Mutating a minibinder against an OmpA-like domain

The target was an OmpA-like domain-containing protein from Cupriavidus.

Target sequence: MIASKPLMATACLAVSLNALACKPLGLDTEVQFERSATTLTASNVRKLAHWHAAIVENFHDKGAYLGELKIAPSLGVSTRLAQQREGHLRLLLGQLGVKPDRLEIRTFAFKGSDPERTDIAGIGFEPDCPNPCCPGPEPMEKR

Starting binder: DEELERFFSRVRRKIQFFAYRLRKLGTKPSLKEYLANLPPEEQEEFIKMFAKAAGMSEEEARRMVEEDADFSPYANLTFDEEDYQ

Modelled complex:
């Protein structure tokens, strides 16, 4: 008379799995350096910290981080400046708890014409598989 | 504009994350499964950008994905020379 309980538990799990469409919201952020600056402003540091806190809350930091910086000497971002910005981002992310072996920062040549776009750094997170949202996020949950 | 640039940057980042998985994970990740979990517009642009970076046609890239091919030869793709064209 008790054999039906496992079937009900299985049905509940199956219903939970049916809502698996992953959306990429919240897995990416942008921060902007001031022109010629090697470090971020306090507001951009807070933005990065808030974003990372949400990643920890929803994914327990289980995944990989990718950062992207730009080089555009003719638009004011020399190789040296980009290297200094990379060092700053590595320091900040390390202070937030991102492990070096789970972080890759890449720099690429910017071919656009708008100088302010050269000051934008992109940072993304991708959770480890398996999960319903691999490579996308688990649903964001309010803490 | 800025929204298009963010879209292309996000898709480029997805390609680099997949390449990262090829380089760092002990199992051979499936690009077919990876793409299936992206929004359709990101899937389309991913294939276009990947094919260009890998030096293959879009048709070849789609065929490799559909066949669940091994993408390990492409683990070191770069985009340093190509922005959104």
């Amino acid at each position: 008379m008790i054999a039906s309980k496992p079937l009900m538990a299985t049905a509940c799990l199956a219903v939970s799995l049916n809502a698996l469409a992953c959306k990429p919201l919240g897995l990416d952020t942008e921060v902007q350096f001031e022109r010629s600056a090697t470090t971020l402003t306090a507001s951009n540091v807070r933005k990065l910290a808030h974003w990372h806190a949400a990643i920890v809350e929803n994914f327990h930091d289980k995944g990989a981080y990718l950062g992207e910086l730009k080089i555009a000497p003719s638009l004011g971002v020399s190789t040296r400046l980009a290297q200094q910005r990379e060092g700053h981002l590595r320091l900040l992310l390390g202070q937030l708890g991102v492990k070096p072996d789970r972080l890759e920062i890449r720099t690429f040549a910017f071919k656009g014409s708008d100088p302010e776009r050269t000051d934008i750094a992109g940072i993304g997170f991708e959770p480890d598989c398996p999960n319903p949202c691999c490579p996308g996020p688990e649903p964001m949950e309010k803490r | 504009d800025e929204e298009l640039e963010r879209f292309f940057s996000r898709v480029r980042r997805k390609i680099q994350f997949f390449a990262y998985r090829l380089r760092k994970l002990g199992t051979k990740p499936s690009l077919k499964e990876y793409l299936a979990n992206l929004p359709p517009e990101e899937q389309e642009e991913f294939i276009k950008m990947f094919a260009k970076a890998a030096g293959m046609s879009e048709e070849e890239a789609r065929r490799m994905v559909e066949e669940d091919a091994d993408f390990s030869p492409y683990a070191n793709l770069t985009f340093d020379e190509e922005d959104y064209q």

Every structure and binding outcome here was computed, not measured.

In trial 1, mutating the binder's proline 29 to tyrosine kept predicted affinity near the starting baseline. This loop position had lacked a stable partner, and the new ring reached the target's Pro139 as the pose shifted. The added contact brought no clear benefit, so the starting design remained the incumbent, the best so far.

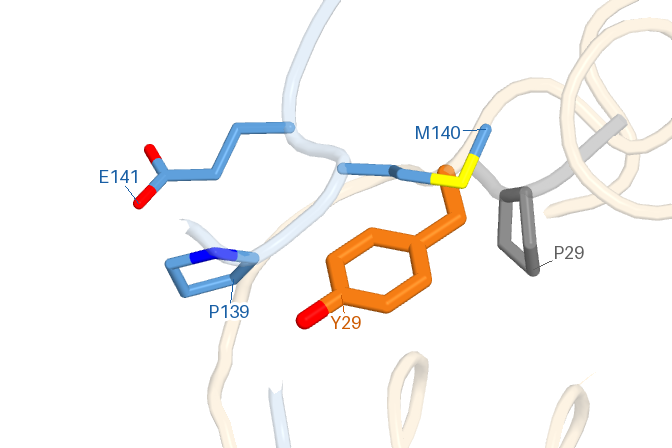
Proline 29 (gray) to tyrosine (orange), with the target's Pro139, Met140 and Glu141 in blue. The close-ups each come from a single predicted structure, whose polar contacts are dashed; the text counts only contacts that most of the models share.

Trial 2 changed glutamate 5 to aspartate, glutamine 16 to phenylalanine and arginine 23 to isoleucine, and predicted affinity fell sharply. In the binder's first helix, Glu5 and Arg23 had formed salt bridges with target Arg117 and Glu104, while Gln16 had hydrogen-bonded to target Arg106. The mutant could not be placed reliably, leaving no contacts to interpret.

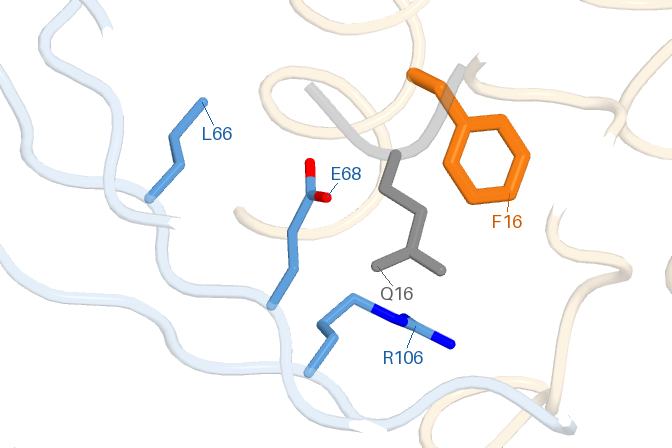
Glutamine 16 to phenylalanine, with target Leu66, Glu68 and Arg106.

In trial 3, glutamine 16 to serine with leucine 77 to isoleucine greatly hindered predicted binding. Binder Gln16 had reached target Leu66 and Arg106, whereas the loop residue at 77 had only grazed that arginine. Again no dependable pose emerged, and neither mutation could be blamed alone.

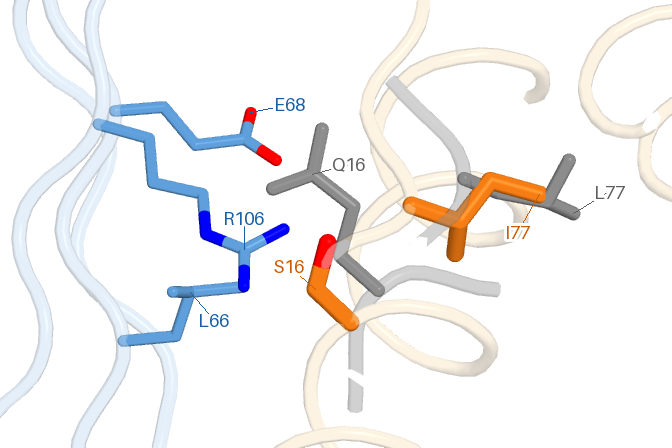
Glutamine 16 to serine and leucine 77 to isoleucine, with target Leu66, Glu68 and Arg106.

Trial 4, phenylalanine 8 to glutamate, proline 29 to tyrosine and tyrosine 84 to arginine, was worth a look because it improved predicted binding. In a shifted pose, binder Tyr29 lay against target Gly136 and Pro137, hydrogen-bonding to the latter's backbone. Binder positions 8 and 84 had no lasting contacts before or after. Since the tyrosine alone had been neutral, its companions may have acted indirectly. All three were carried forward.

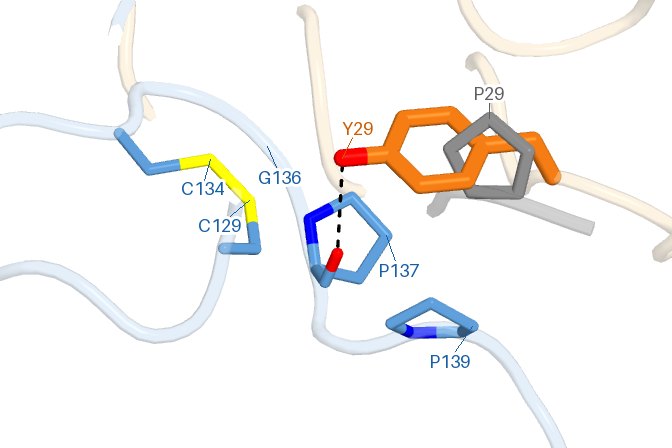
Proline 29 to tyrosine, with target Gly136, Pro137 and Pro139.

With glutamate 5 to aspartate and aspartate 83 to phenylalanine, trial 5 ranked above the incumbent in predicted binding. The binder's shorter Asp5 kept the salt bridges to target Lys70 and Arg117. In its tail, previously unengaged position 83 now nestled against target Ile71, Thr79 and Thr107, pairing backbones with Thr107. A ring plausibly suited these methyl-bearing side chains better than a charge, although neither mutation was isolated. Both were kept.

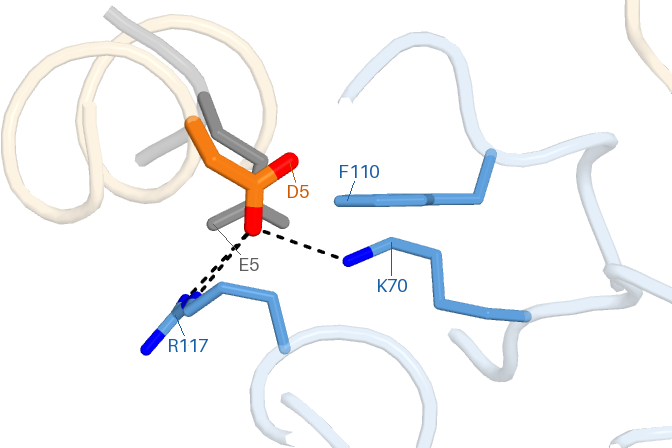
Glutamate 5 to aspartate, with target Lys70, Phe110 and Arg117.

Against that new baseline, trial 6's arginine 6 to glutamine and asparagine 37 to tryptophan greatly lowered predicted affinity. The binder's neutral Gln6 could not keep the salt bridge to target Glu30. In its second helix, Asn37 had brushed target Cys22 and Pro135, but the bulky tryptophan found no steady partner.

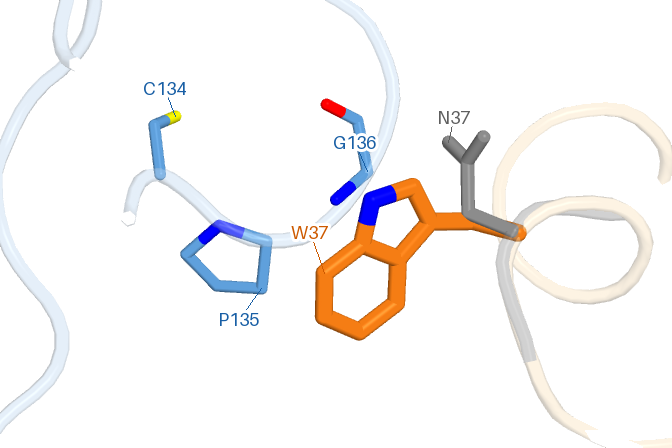
Asparagine 37 to tryptophan, with target Cys134, Pro135 and Gly136 and the old binder overlaid on the new pose.

Trial 7 modified the binder through glutamine 16 to histidine, glutamate 82 to aspartate and phenylalanine 83 to aspartate, and predicted affinity fell. The histidine touched target Leu66 and Arg106 without glutamine's hydrogen bond. Binder residue 82 let go of target Arg106 and Phe108, while residue 83 kept only a glancing contact with target Thr107. A loosened tail probably contributed.

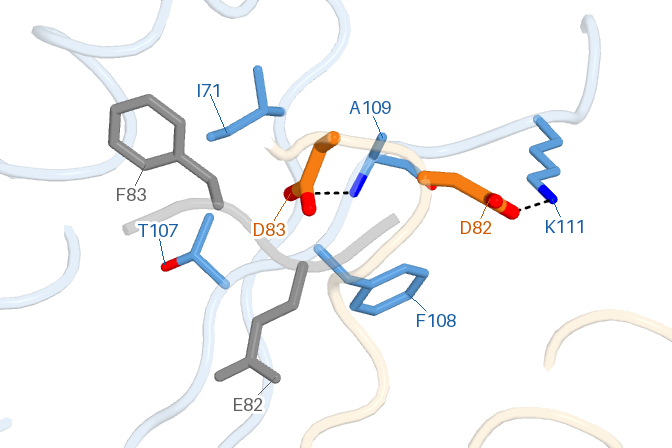
Phenylalanine 83 and glutamate 82 to aspartate, with target Ile71, Thr107 and Phe108 and the old binder overlaid on the new pose.

In trial 8, glutamate 33 to lysine helped predicted binding. The glutamate, in the second helix, had made no steady contact, whereas lysine rested against target Gly136, and binder Lys28 gained contact with target Met140. The charge reversal may have suited a target loop carrying Glu138, though no new salt bridge appeared. This design became the incumbent.

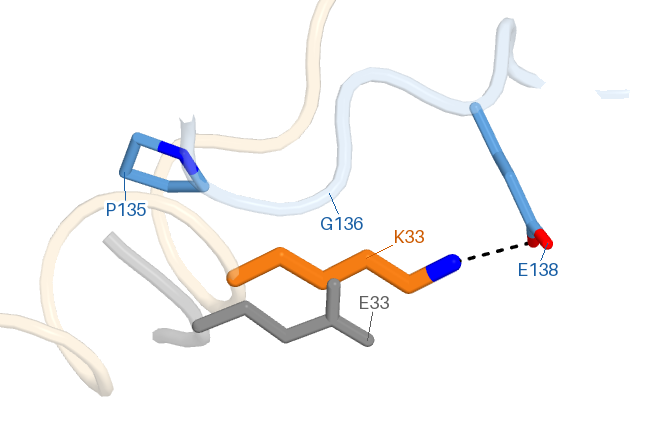
Glutamate 33 to lysine, with target Pro135, Gly136 and Glu138.

Trial 9, phenylalanine 17 to histidine, lysine 24 to aspartate and tyrosine 29 to phenylalanine, merited attention because it severely impaired predicted binding. Binder Phe17 had covered target Ala64, Leu66 and Gly124 through Glu126, but the smaller, more polar histidine retained only Leu66 and Glu126. Without its hydroxyl, binder residue 29 lost its hydrogen bond to target Pro135 and its contact with Pro137. Previously unengaged binder position 24 merely skimmed target Lys142.

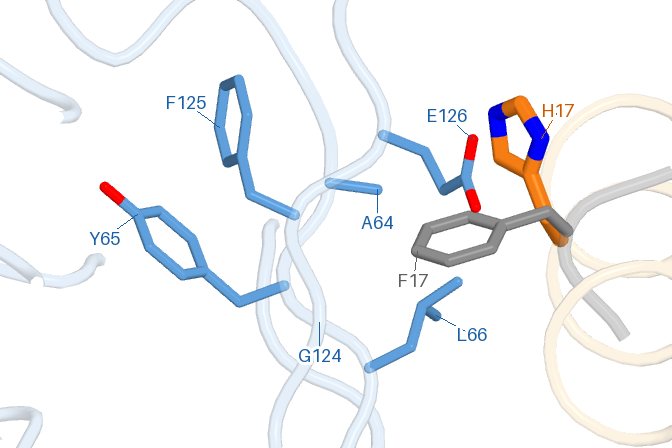
Phenylalanine 17 to histidine, with target Ala64, Leu66, Phe125 and Glu126.

With glutamine 16 to histidine, tyrosine 20 to phenylalanine and arginine 21 to tyrosine, trial 10 ranked far below the incumbent in predicted binding. The histidine firmed up faint contacts with target Arg106 and Phe108. However, binder position 20 lost its hydrogen bond to the backbone of target Asp101, and position 21 traded target Glu126 and Pro127 for Cys129. The lost polar contacts may have outweighed the gains.

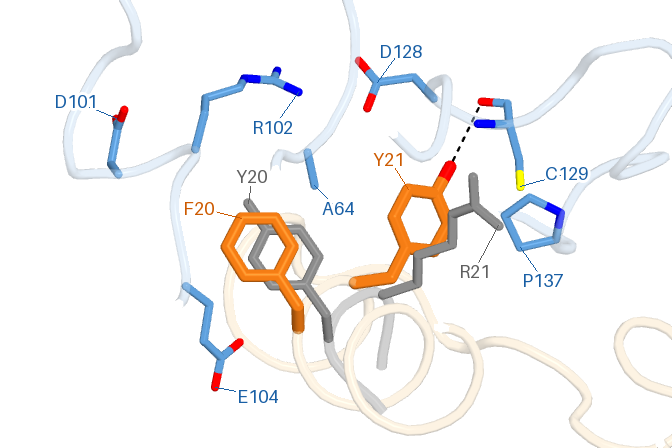
Arginine 21 to tyrosine and tyrosine 20 to phenylalanine, with target Ala64, Asp101, Glu104 and Cys129.

Relative to the incumbent, trial 11's leucine 4 to glutamate and tyrosine 20 to phenylalanine lowered predicted affinity. Binder Phe20 still lay against target Ala64 and Glu104 and added Arg102, but could not hydrogen-bond to Asp101. That suggested the hydroxyl mattered, although binder position 4, unengaged in either form, could have acted through the fold.

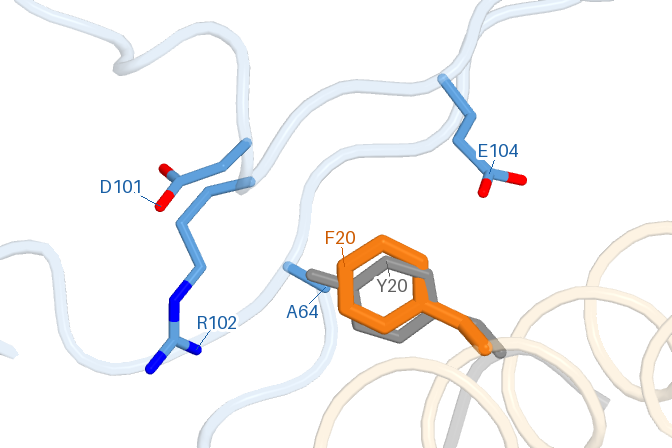
Tyrosine 20 to phenylalanine, with target Ala64, Asp101, Arg102 and Glu104.

Trial 12 changed only arginine 21 to tyrosine, and predicted affinity fell. The arginine had formed a salt bridge with target Glu126 and a hydrogen bond to the backbone of Pro127. Tyrosine instead leaned on target Cys129 and hydrogen-bonded to its backbone, apparently a poor exchange for a complementary charge.

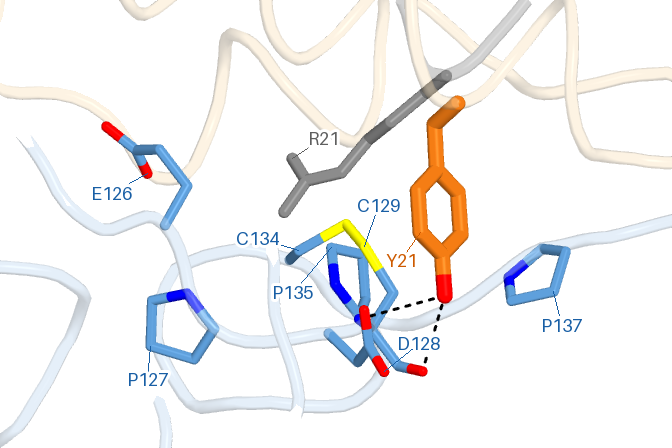
Arginine 21 to tyrosine, with target Glu126, Pro127 and Cys129.

In trial 13, leucine 77 to arginine strongly hindered predicted binding. This loop residue's backbone stopped hydrogen-bonding to target Arg106, and binder Phe79 and Glu81 came away from target Phe108. Leucine may have helped position the tail, or the new positive charge may have been unwelcome near the target's arginine.

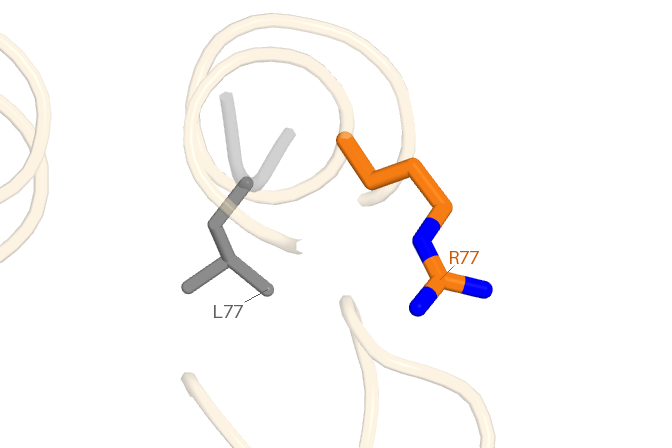
Leucine 77 to arginine, with no target residue near enough to draw.

Trial 14, glutamine 16 to leucine, phenylalanine 17 to leucine and glutamate 81 to aspartate, deserved a look because it impaired predicted binding. Binder Leu16 fitted more closely against target Leu66, Arg106 and Phe108, and binder Leu17 covered the phenylalanine's old patch. The aspartate exchanged contact with target Phe108 for a salt bridge to Lys111. The cost may have lain elsewhere, as binder Lys14 and Arg21 lost their salt bridges to target Glu126.

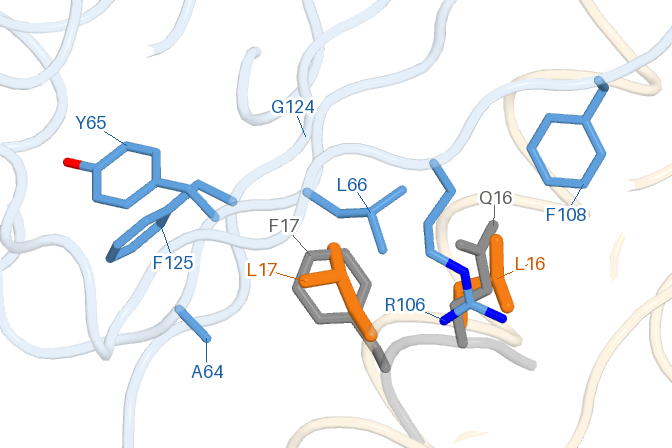
Phenylalanine 17 and glutamine 16 to leucine, with target Ala64, Leu66, Arg106, Phe108 and Phe125.

With serine 9 to arginine, tyrosine 20 to arginine and phenylalanine 79 to valine, trial 15 ranked far below the incumbent in predicted binding. The pose shifted, and the arginines formed salt bridges with target Glu30 and Glu104 in place of hydrogen bonds to Glu68 and Asp101. The small valine scarcely reached target Phe108, where the phenylalanine had rested. New charge pairs evidently did not compensate.

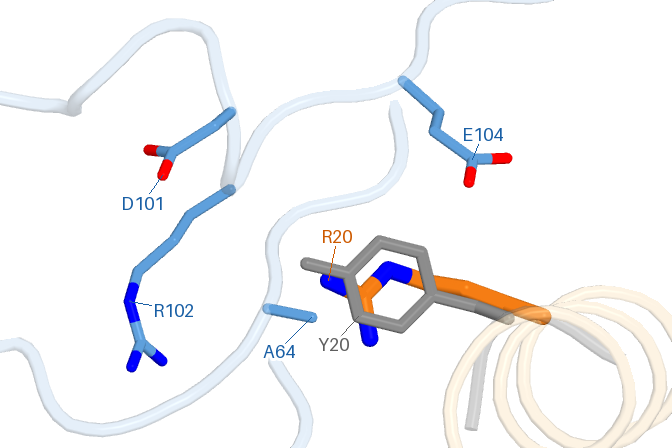
Tyrosine 20 to arginine, with target Ala64, Asp101 and Glu104.

With the incumbent as baseline, trial 16's arginine 21 to tyrosine and glutamate 82 to aspartate greatly lowered predicted affinity. The tyrosine engaged target Pro127 through Cys129 but again gave up Glu126, and binder Tyr34 left target Pro135. The aspartate kept the salt bridge to target Arg106, with less packing, so the contacts only partly explained a drop larger than that from the tyrosine alone.

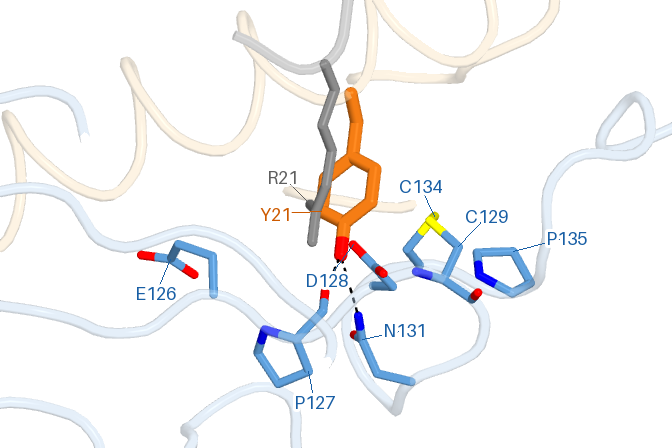
Arginine 21 to tyrosine, with target Glu126, Pro127, Asp128 and Cys129.

Trial 17 modified the binder through glutamate 2 to glutamine, threonine 27 to aspartate and glutamate 82 to tryptophan, and predicted affinity fell steeply. The glutamine still touched target Arg117 but lost the salt bridge, while the aspartate, at a previously unengaged loop position, only grazed target Arg143. The tryptophan abandoned target Arg106 and Phe108, and binder Leu77 and Glu81 lost their backbone hydrogen bonds as the pose shifted, again suggesting a loosened tail.

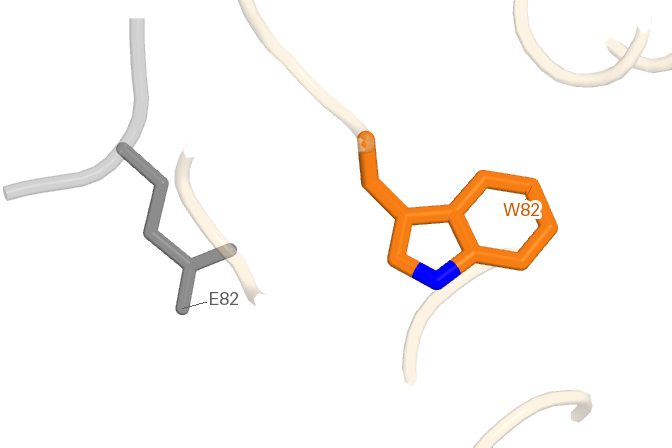
Glutamate 82 to tryptophan, with the old binder overlaid on the new pose and no target residue near enough to draw.

The best design overall came from trial 8 and ranked far above the start in predicted binding. It carried glutamate 5 to aspartate, phenylalanine 8 to glutamate, proline 29 to tyrosine, glutamate 33 to lysine, aspartate 83 to phenylalanine and tyrosine 84 to arginine.

Final binder: DEELDRFESRVRRKIQFFAYRLRKLGTKYSLKKYLANLPPEEQEEFIKMFAKAAGMSEEEARRMVEEDADFSPYANLTFDEEFRQ

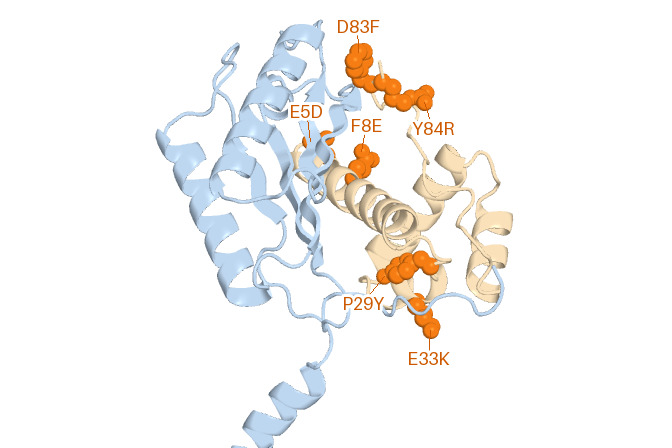
The final complex, with the target pale blue, the binder pale orange and side chains differing from the start as orange spheres.

The predictions favored a first helix with an aromatic center flanked by matching charges. Binder Phe17 covered the target's Ala64, Leu66 and Phe125, and binder Tyr20 offered a hydroxyl to the backbone of target Asp101. Acidic binder positions 2 and 5 faced target Arg117, while arginines 6, 12, 13 and 23 paired with target Glu30, Glu68, Asp28 and Glu104, respectively. Binder Lys14 and Arg21 shared target Glu126, with the arginine supported by a single-mutation trial.

They also favored binder Tyr29 and Lys33 along the target's proline-rich loop, and a tail laid beside the target strand from Arg106 to Ala109. That tail did best with leucine at 77, aromatic rings at 79 and 83, and glutamates at 81 and 82. The clearest things to avoid were tyrosine at binder position 21 and arginine at 77. Removing the hydroxyls at 20 and 29, replacing Gln16 or Phe17, and shortening the tail's glutamates were also disfavored, though each was tested only alongside other mutations.